The target was a reverse transcriptase zinc-binding domain-containing protein from Pentapetalae.

Target sequence: MVVNVGGCSAIIQNGKFSIKKMYNQLRVTYTKVPWRRVFCRNKASPKALFITWLAAWNKLLTRDKLLVWKMVTNNICSLCGAAPESVEHLFFVCAYAKGIWSKVLDIIQFRRPVAGFKSKLEWAVKCERKHQLYLMLFAESVYHIWIERNSKIFKEKVRTPAAVFRDILFKVAVRANADQQRMLMV

Starting binder sequence: NERLLRELMRLSFQVLDAFDYPEFRRKALDMFEEFAIGNGPEGSVREYIRFLKRVIREYREFLRRRRRQ

Backbone model:
């Protein structure tokens, strides 16, 4: 999909990241790739879709961006304490977030398809419903991790990954159809 | 500035309510796209705060009109 978004090399110039070039490239890619329709077709909660949209546009107010605005004095992730906070870190390199995301992947058994035409055709039929379920789980995971990150920073409270995962499952289940709900059962 | 950071985060969560109604959601997305394209990462925090306040104001006007209908 890098070809469809204009390629990463157009953004990097002599090893320097060009924010202006990235912005202009994303603008062109957006008009040619229906990113907006992909978010509108996702049945996740509207707030989850919006936060995910901000993350995709790299506009989510992670500590790396707040540090540039001098709104914070450091950029260390409040959830794991081990690395700078960025969209790339929070979703889902951060140990806290990775714990949640791993549980999500286990539930939907989202593993690589195996070779063979018949197997690929059968997987493709299942993939449409798993793909939609994956998109809902992805957006709700992004949202709920973001809520926990803010709760940690401003309320000094954070729930366990298991509790957050349970909320994510619940939010997706109430929006899922019957077939998708069966896929969420262990 | 802790006070400004708190205001920024408060508005960022408050604006999420604008996505509760499908009839306004498209307008909210359009406003965010125009802001992201027009201002990029080089914009100031004050410009972003003003923008969030504008989205919230337009959402409140939408709610008033909806209640009247």
């Amino acid at each position: 999909m890098v070809v469809n978004v204009g390629g990463c090399s157009a953004i990097i110039q002599n090893g320097k990241f060009s924010i202006k070039k990235m912005y202009n490239q994303l603008r062109v890619t957006y008009t040619k790739v229906p990113w907006r329709r992909v978010f509108c077709r996702n049945k996740a909660s509207p707030k989850a879709l919006f936060i995910t949209w901000l993350a995709a546009w790299n506009k989510l107010l992670t500590r790396d961006k707040l540090l540039v605005w001098k709104m914070v004095t450091n950029n260390i992730c409040s959830l794991c304490g081990a690395a700078p906070e960025s969209v790339e870190h929070l979703f889902f390199v951060c140990a806290y977030a990775k714990g949640i995301w791993s549980k999500v992947l286990d539930i939907i058994q989202f593993r690589r398809p195996v070779a063979g035409f018949k197997s690929k055709l059968e997987w493709a039929v299942k993939c449409e419903r798993k793909h939609q379920l994956y998109l809902m789980l992805f957006a709700e995971s992004v949202y709920h991790i973001w809520i926990e990150r803010n709760s940690k920073i401003f309320k000094e409270k954070v729930r366990t990954p298991a509790a957050v995962f349970r909320d994510i499952l619940f939010k997706v289940a109430v929006r899922a159809n019957a077939d998708q709900q069966r896929m969420l059962m262990v | 500035n802790e006070r400004l950071l708190r205001e920024l985060m408060r508005l960022s969560f408050q604006v999420l309510d604008a996505f509760d109604y499908p009839e306004f959601r498209r307008k909210a997305l359009d406003m965010f796209e125009e802001f992201a394209i027009g201002n990029g990462p080089e914009g100031s925090v004050r410009e972003y705060i003003r923008f969030l306040k504008r989205v919230i104001r337009e959402y409140r006007e939408f709610l008033r009109r909806r209640r009247r209908q």

All structures and binding outcomes here were computed, not measured.

The first trial put asparagine in place of Glu33 and tyrosine in place of Ile37, both in the binder's second helix. Glu33 had formed a salt bridge with target Arg36 and rested against target Trp53, while Ile37 had touched target Tyr23 and Arg27. Predicted binding under these mutations was severely impaired. The binder could not be placed reliably, so there were no new contacts to inspect. Losing the charge pair or crowding in a bulky ring could each have been responsible. The starting design remained the parent sequence.

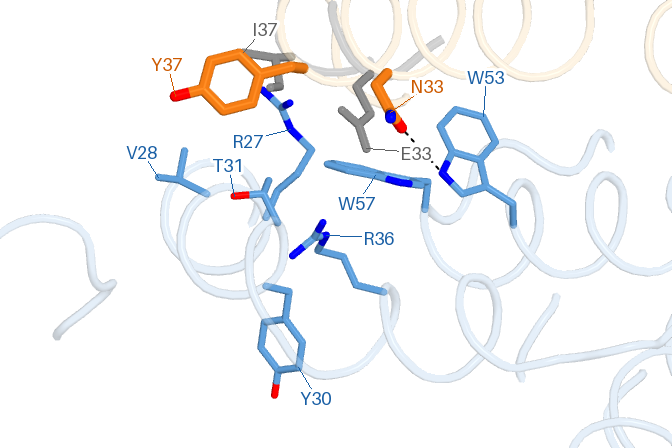
Asparagine in place of Glu33 and tyrosine in place of Ile37, with old side chains gray, new ones orange, and target residues including Arg27, Arg36 and Trp53 blue. These views use one predicted model apiece and draw its polar contacts as dashes; the description keeps to bonds found in a majority of the models.

The second trial put histidine in place of Met9, a first-helix residue that had leaned on target Phe154. This mutant was classified as strongly affinity-enhancing in the prediction and became the parent sequence. His9 kept the Phe154 contact and also reached target Asn150. The binder shifted, bringing its Arg6 against Phe154 and adding hydrogen bonds from its Asn1 to the backbone of target Lys70 and from its Pro41 backbone to target Trp69, although binder Leu29 left target Trp53. A compact ring that is both aromatic and polar plausibly suited a spot shared by a phenyl ring and an amide.

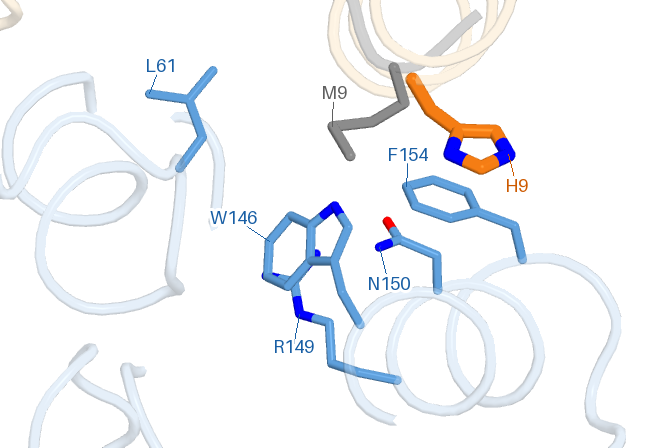
Histidine in place of Met9, with target residues including Trp146, Asn150 and Phe154.

Next came isoleucine in place of Val15 in the first helix and glutamate in place of Arg26 in the second. Neither original residue had held a steady contact with the target. With these mutations, the modelled complex seemed much more loosely bound, and both were dropped. Ile15 reached target Phe50, Glu26 made no lasting contact, and the pose moved. The contacts did not explain the loss, and the extra bulk could not be separated from the charge reversal.

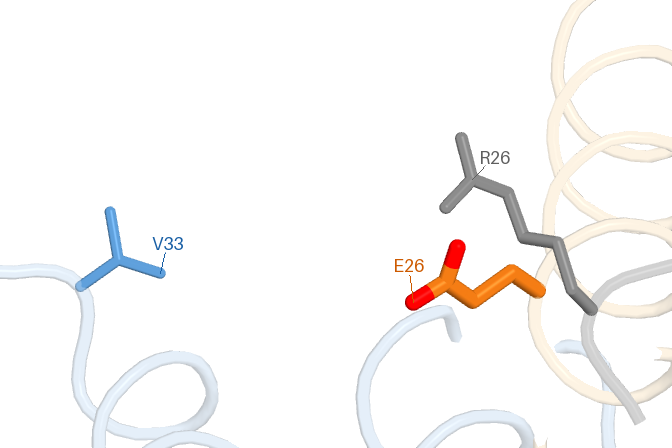
Glutamate in place of Arg26, with target Val33.

The fourth trial put arginine in place of Asp30, a second-helix residue with no consistent target partner. Under this mutation, the interface was predicted to become weaker, so the parent sequence stood. Arg30 found no partner either, but the binder shifted and its Pro41 backbone lost the hydrogen bond to target Trp69. Any effect of the reversed charge was probably indirect.

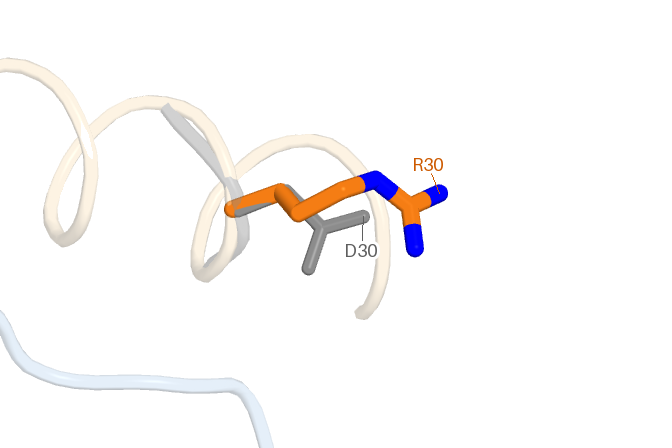
Arginine in place of Asp30, with the old binder laid onto the new pose and no target residue near enough to draw.

The fifth trial combined arginine in place of Leu4, in the first helix, with valine in place of Leu29, in the second. The leucines had touched target Met71 and Trp35, respectively. Computed binding under this pair was preserved, and the parent sequence was kept. Arg4 still lay against Met71, presumably through the hydrocarbon part of its side chain, and Val29 met target Trp53. In the shifted pose, binder Ala36 reached target Trp57 while binder Pro41 lost its hydrogen bond, so gains and losses may have cancelled.

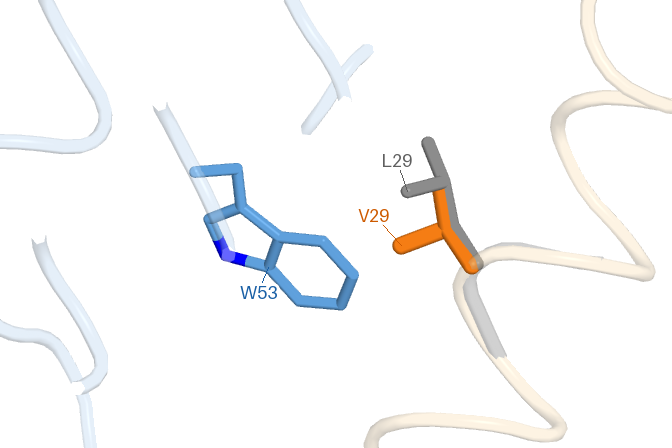
Valine in place of Leu29 beside target Trp53, with the old binder laid onto the new pose.

The sixth trial put tyrosine in place of His9 and threonine in place of Val45. His9 had sat against target Asn150 and Phe154, and Val45, in the third helix, against target Trp69 and Met71. The prediction classed this mutant as sharply affinity-reducing, and it was discarded. No trustworthy pose emerged. Tyrosine may have been too large for the histidine's site, or threonine may have brought a hydroxyl into a greasy contact, but neither mutation was tested alone.

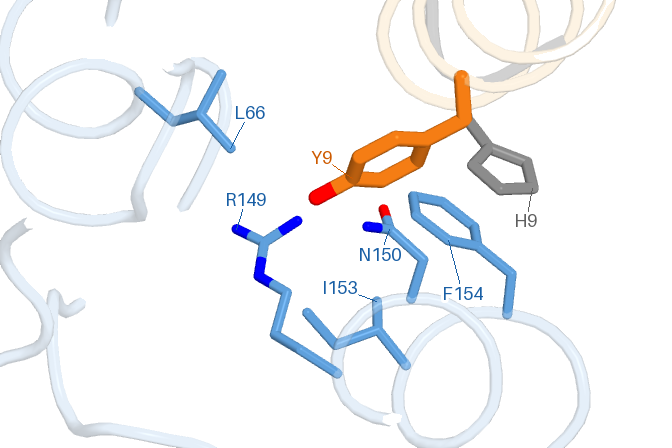
Tyrosine in place of His9, with the variant laid onto the earlier pose near target Arg149, Asn150, Ile153 and Phe154.

The seventh trial put methionine in place of Phe19 in the first helix and tyrosine in place of Leu29 in the second. Phe19 had contacted target Phe50, and Leu29 target Trp35. With both mutations, the predicted complex seemed more tightly bound, and they joined His9 in the parent sequence. Met19 stayed on Phe50, while Tyr29 lay against both Phe50 and Trp53 of the target. Binder Val15 also picked up Phe50 and binder Phe32 gained target Leu54, although binder Leu16 left Phe50 and the hydrogen bond from binder Pro41 disappeared. Flexible methionine may have made room for the new ring on this aromatic patch, but the credit belonged to the pair.

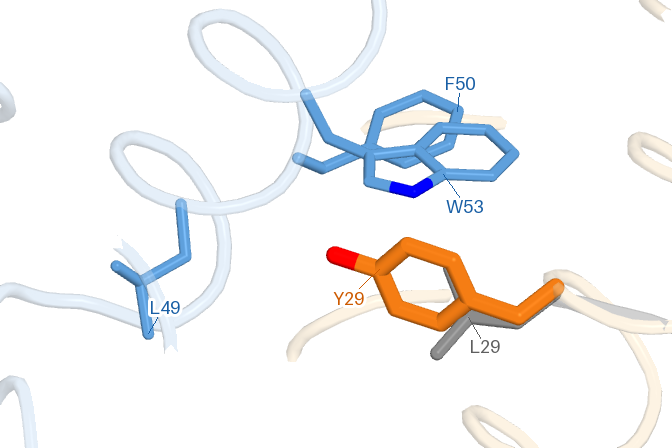
Tyrosine in place of Leu29 near target Leu49, Phe50 and Trp53, with the old binder laid onto the new pose.

The eighth trial again put arginine in place of Asp30, which still had no steady target contact in the updated parent sequence. The interface was expected to become neither stronger nor weaker, and the mutation was left out. Arg30 again engaged nothing consistently. Its earlier penalty therefore seemed to depend on the surrounding sequence or pose.

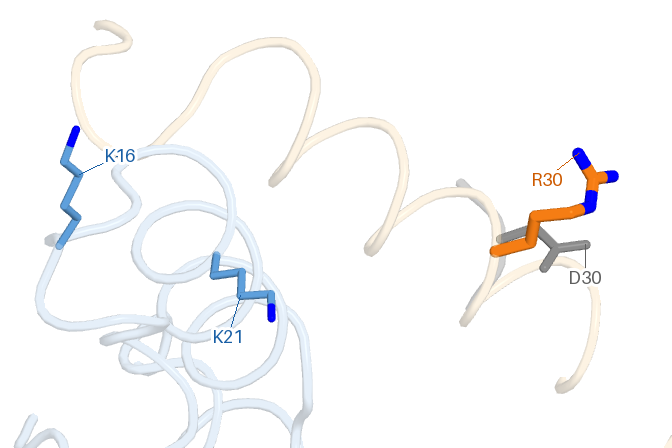
Arginine in place of Asp30, with target Lys16 and Lys21.

The ninth trial put valine in place of Glu33, which by then rested on target Trp53 without its original salt bridge. Predicted binding under this mutation was preserved, and the parent sequence did not change. Val33 kept the Trp53 contact, and binder Ile37 gained one with target Leu26. A small hydrophobic group apparently served about as well as the carbon stem of glutamate.

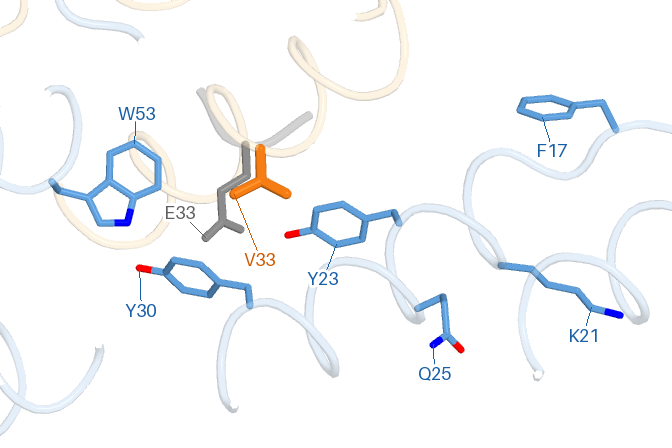
Valine in place of Glu33, with target residues including Tyr23, Tyr30 and Trp53.

The tenth trial changed the first helix, with asparagine in place of Leu16 and tryptophan in place of Asp20. Leu16 had nestled against target Lys47 and Ile51, and Asp20 had formed a salt bridge with that lysine. The mutant's computed classification was strongly affinity-reducing, so it was set aside. Asn16 touched target Lys47, Phe50 and Ile51 and hydrogen-bonded to the Lys47 backbone. However, Trp20 found no stable partner, and binder Phe13 lost its hold on target Ile147 and Asn150. The new hydrogen bond probably could not repay the combined cost of a missing salt bridge, lost packing and a polar amide on a hydrophobic surface.

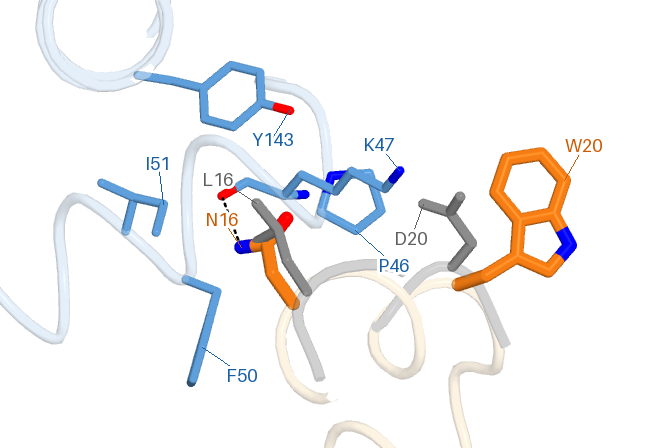
Asparagine in place of Leu16 and tryptophan in place of Asp20, with target residues including Lys47, Phe50 and Ile51.

The eleventh trial paired arginine in place of Asp30 with proline in place of Val45. Asp30 had lacked a regular partner, whereas Val45 had touched target Trp69 and Met71. With these mutations, the modelled complex seemed just as tightly bound, and neither was carried forward. Pro45 kept both contacts, Arg30 stayed unengaged, and binder Leu8 gained target Met71. Proline often disrupts helices, but it may have been tolerated here as a small nonpolar residue near the start of one.

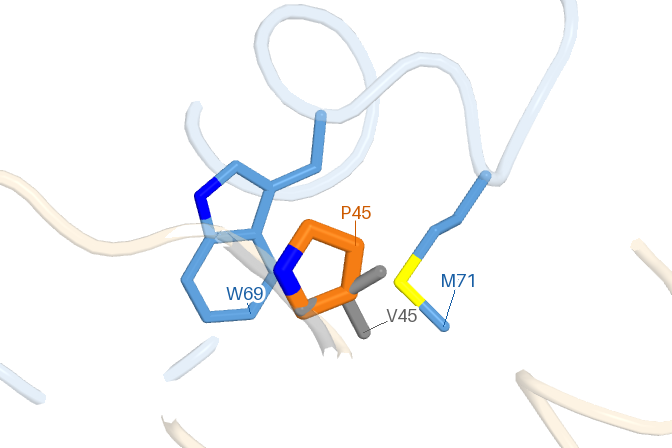
Proline in place of Val45, with target Trp69 and Met71.

The twelfth trial put serine in place of Glu33, the second-helix neighbour of target Trp53. The computed interface became neither stronger nor weaker, leaving the parent sequence as it was. The short Ser33 only grazed Trp53, which suggested that packing from this position contributed little.

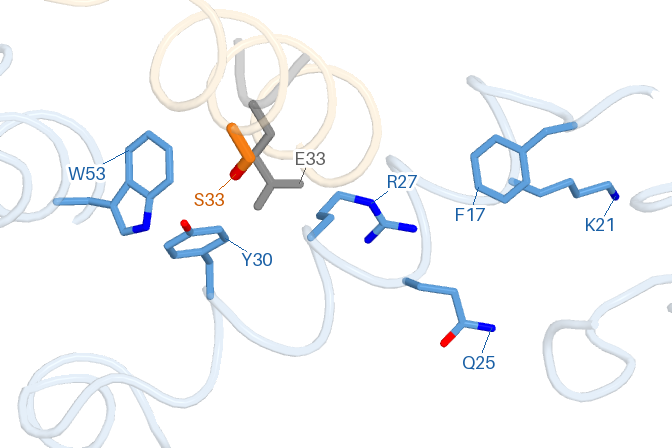
Serine in place of Glu33, with target residues including Arg27, Tyr30 and Trp53.

The thirteenth trial put isoleucine in place of Glu33, at the same contact with target Trp53. Modelled binding was again preserved, and glutamate stayed. Ile33 lay against Trp53, but its added hydrophobic bulk brought no evident benefit. Such tolerance hinted that the tyrosine at binder position 37 had caused the first trial's loss, although in that earlier design Glu33 also had a salt bridge to lose.

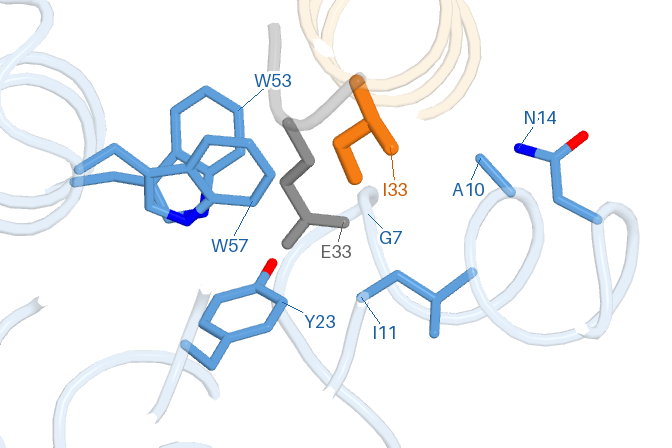
Isoleucine in place of Glu33, with target residues including Tyr23, Trp53 and Trp57.

The fourteenth trial put glutamate in place of Leu8, a first-helix residue that had contacted target Leu61. This mutant was predicted to be affinity-neutral and was not adopted. Glu8 still touched Leu61 as the binder settled differently. Binder Arg6 hydrogen-bonded to the backbone of target Phe154, and the backbones of binder Phe32 and Phe35 bonded to target Lys59, while binder Gly43 lost its backbone bond to target Trp69. The new bonds may have offset the cost of placing a charge beside a leucine.

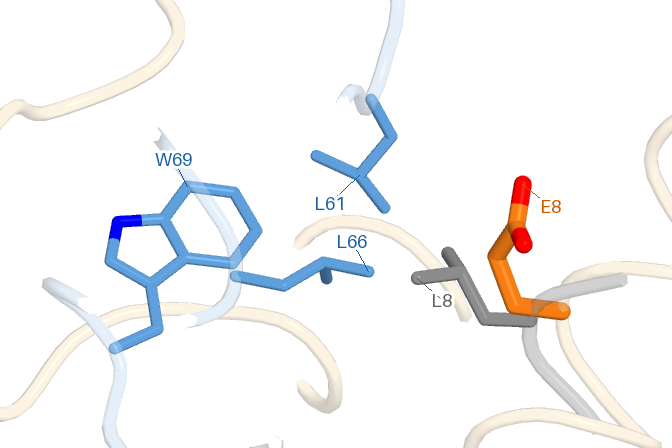
Glutamate in place of Leu8, with target Leu61, Leu66 and Trp69.

The fifteenth trial put arginine in place of Leu8, again at the contact with target Leu61. With this mutation, the predicted complex seemed far more loosely bound, and leucine was retained. The binder had no dependable placement, so contacts could not explain the result. Because glutamate had been tolerated, charge as such was an unlikely cause. Arginine's greater length or positive sign, perhaps unwelcome near target Arg149, fitted both results better.

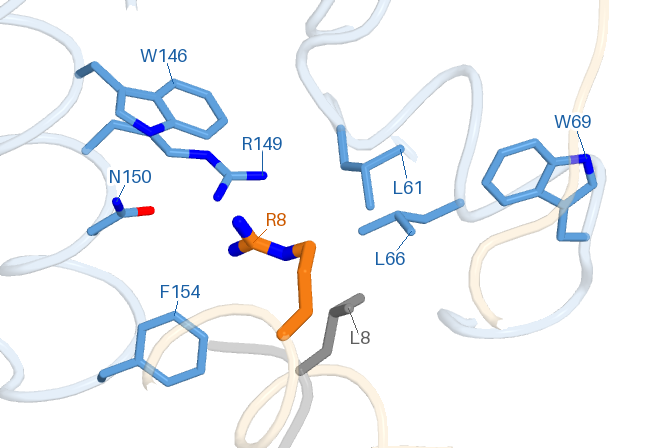
Arginine in place of Leu8, with target residues including Leu61, Trp69, Trp146 and Arg149.

The best design overall came from the seventh trial, with histidine in place of Met9, methionine in place of Phe19 and tyrosine in place of Leu29. It was predicted to bind far better than the starting design, with a confidently modelled interface.

Final binder sequence: NERLLRELHRLSFQVLDAMDYPEFRRKAYDMFEEFAIGNGPEGSVREYIRFLKRVIREYREFLRRRRRQ

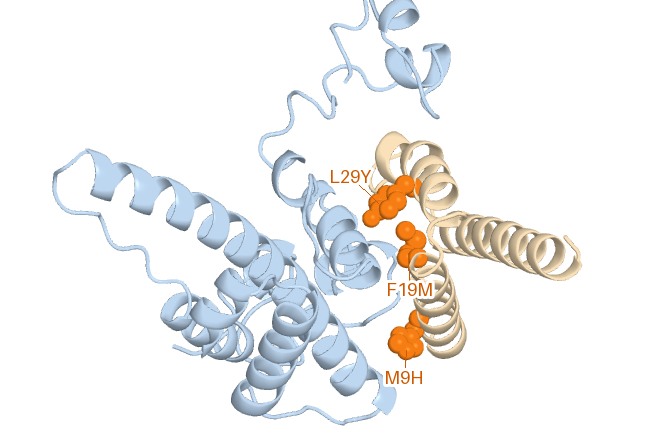
The whole final complex, with the target pale blue, the binder pale orange, and the changed side chains His9, Met19 and Tyr29 as orange spheres.

Taken together, the predictions favored a largely hydrophobic binding face with a few well-placed polar groups. The clearest preference was for a compact polar ring, histidine, at binder position 9 against target Asn150 and Phe154. Around target Phe50 and Trp53, they favored flexible Met19 together with aromatic Tyr29, alongside binder Val15 and Phe32. The best model also kept binder Phe13 on target Ile147 and Asn150, binder Leu16 on target Ile51, and the binder's acidic Asp17 and Asp20 paired with target Lys47. Binder Leu4, Leu5, Leu8, Val45 and Tyr48 covered the patch formed by target Leu61, Leu66, Trp69 and Met71.

Binder position 33 accepted valine, serine or isoleucine without predicted gain, and arginine at position 30 was neutral at best. The predictions argued against arginine at binder position 8. They also disfavored four pairs whose members were never tested separately: Asn33 with Tyr37, Ile15 with Glu26, Tyr9 with Thr45, and Asn16 with Trp20.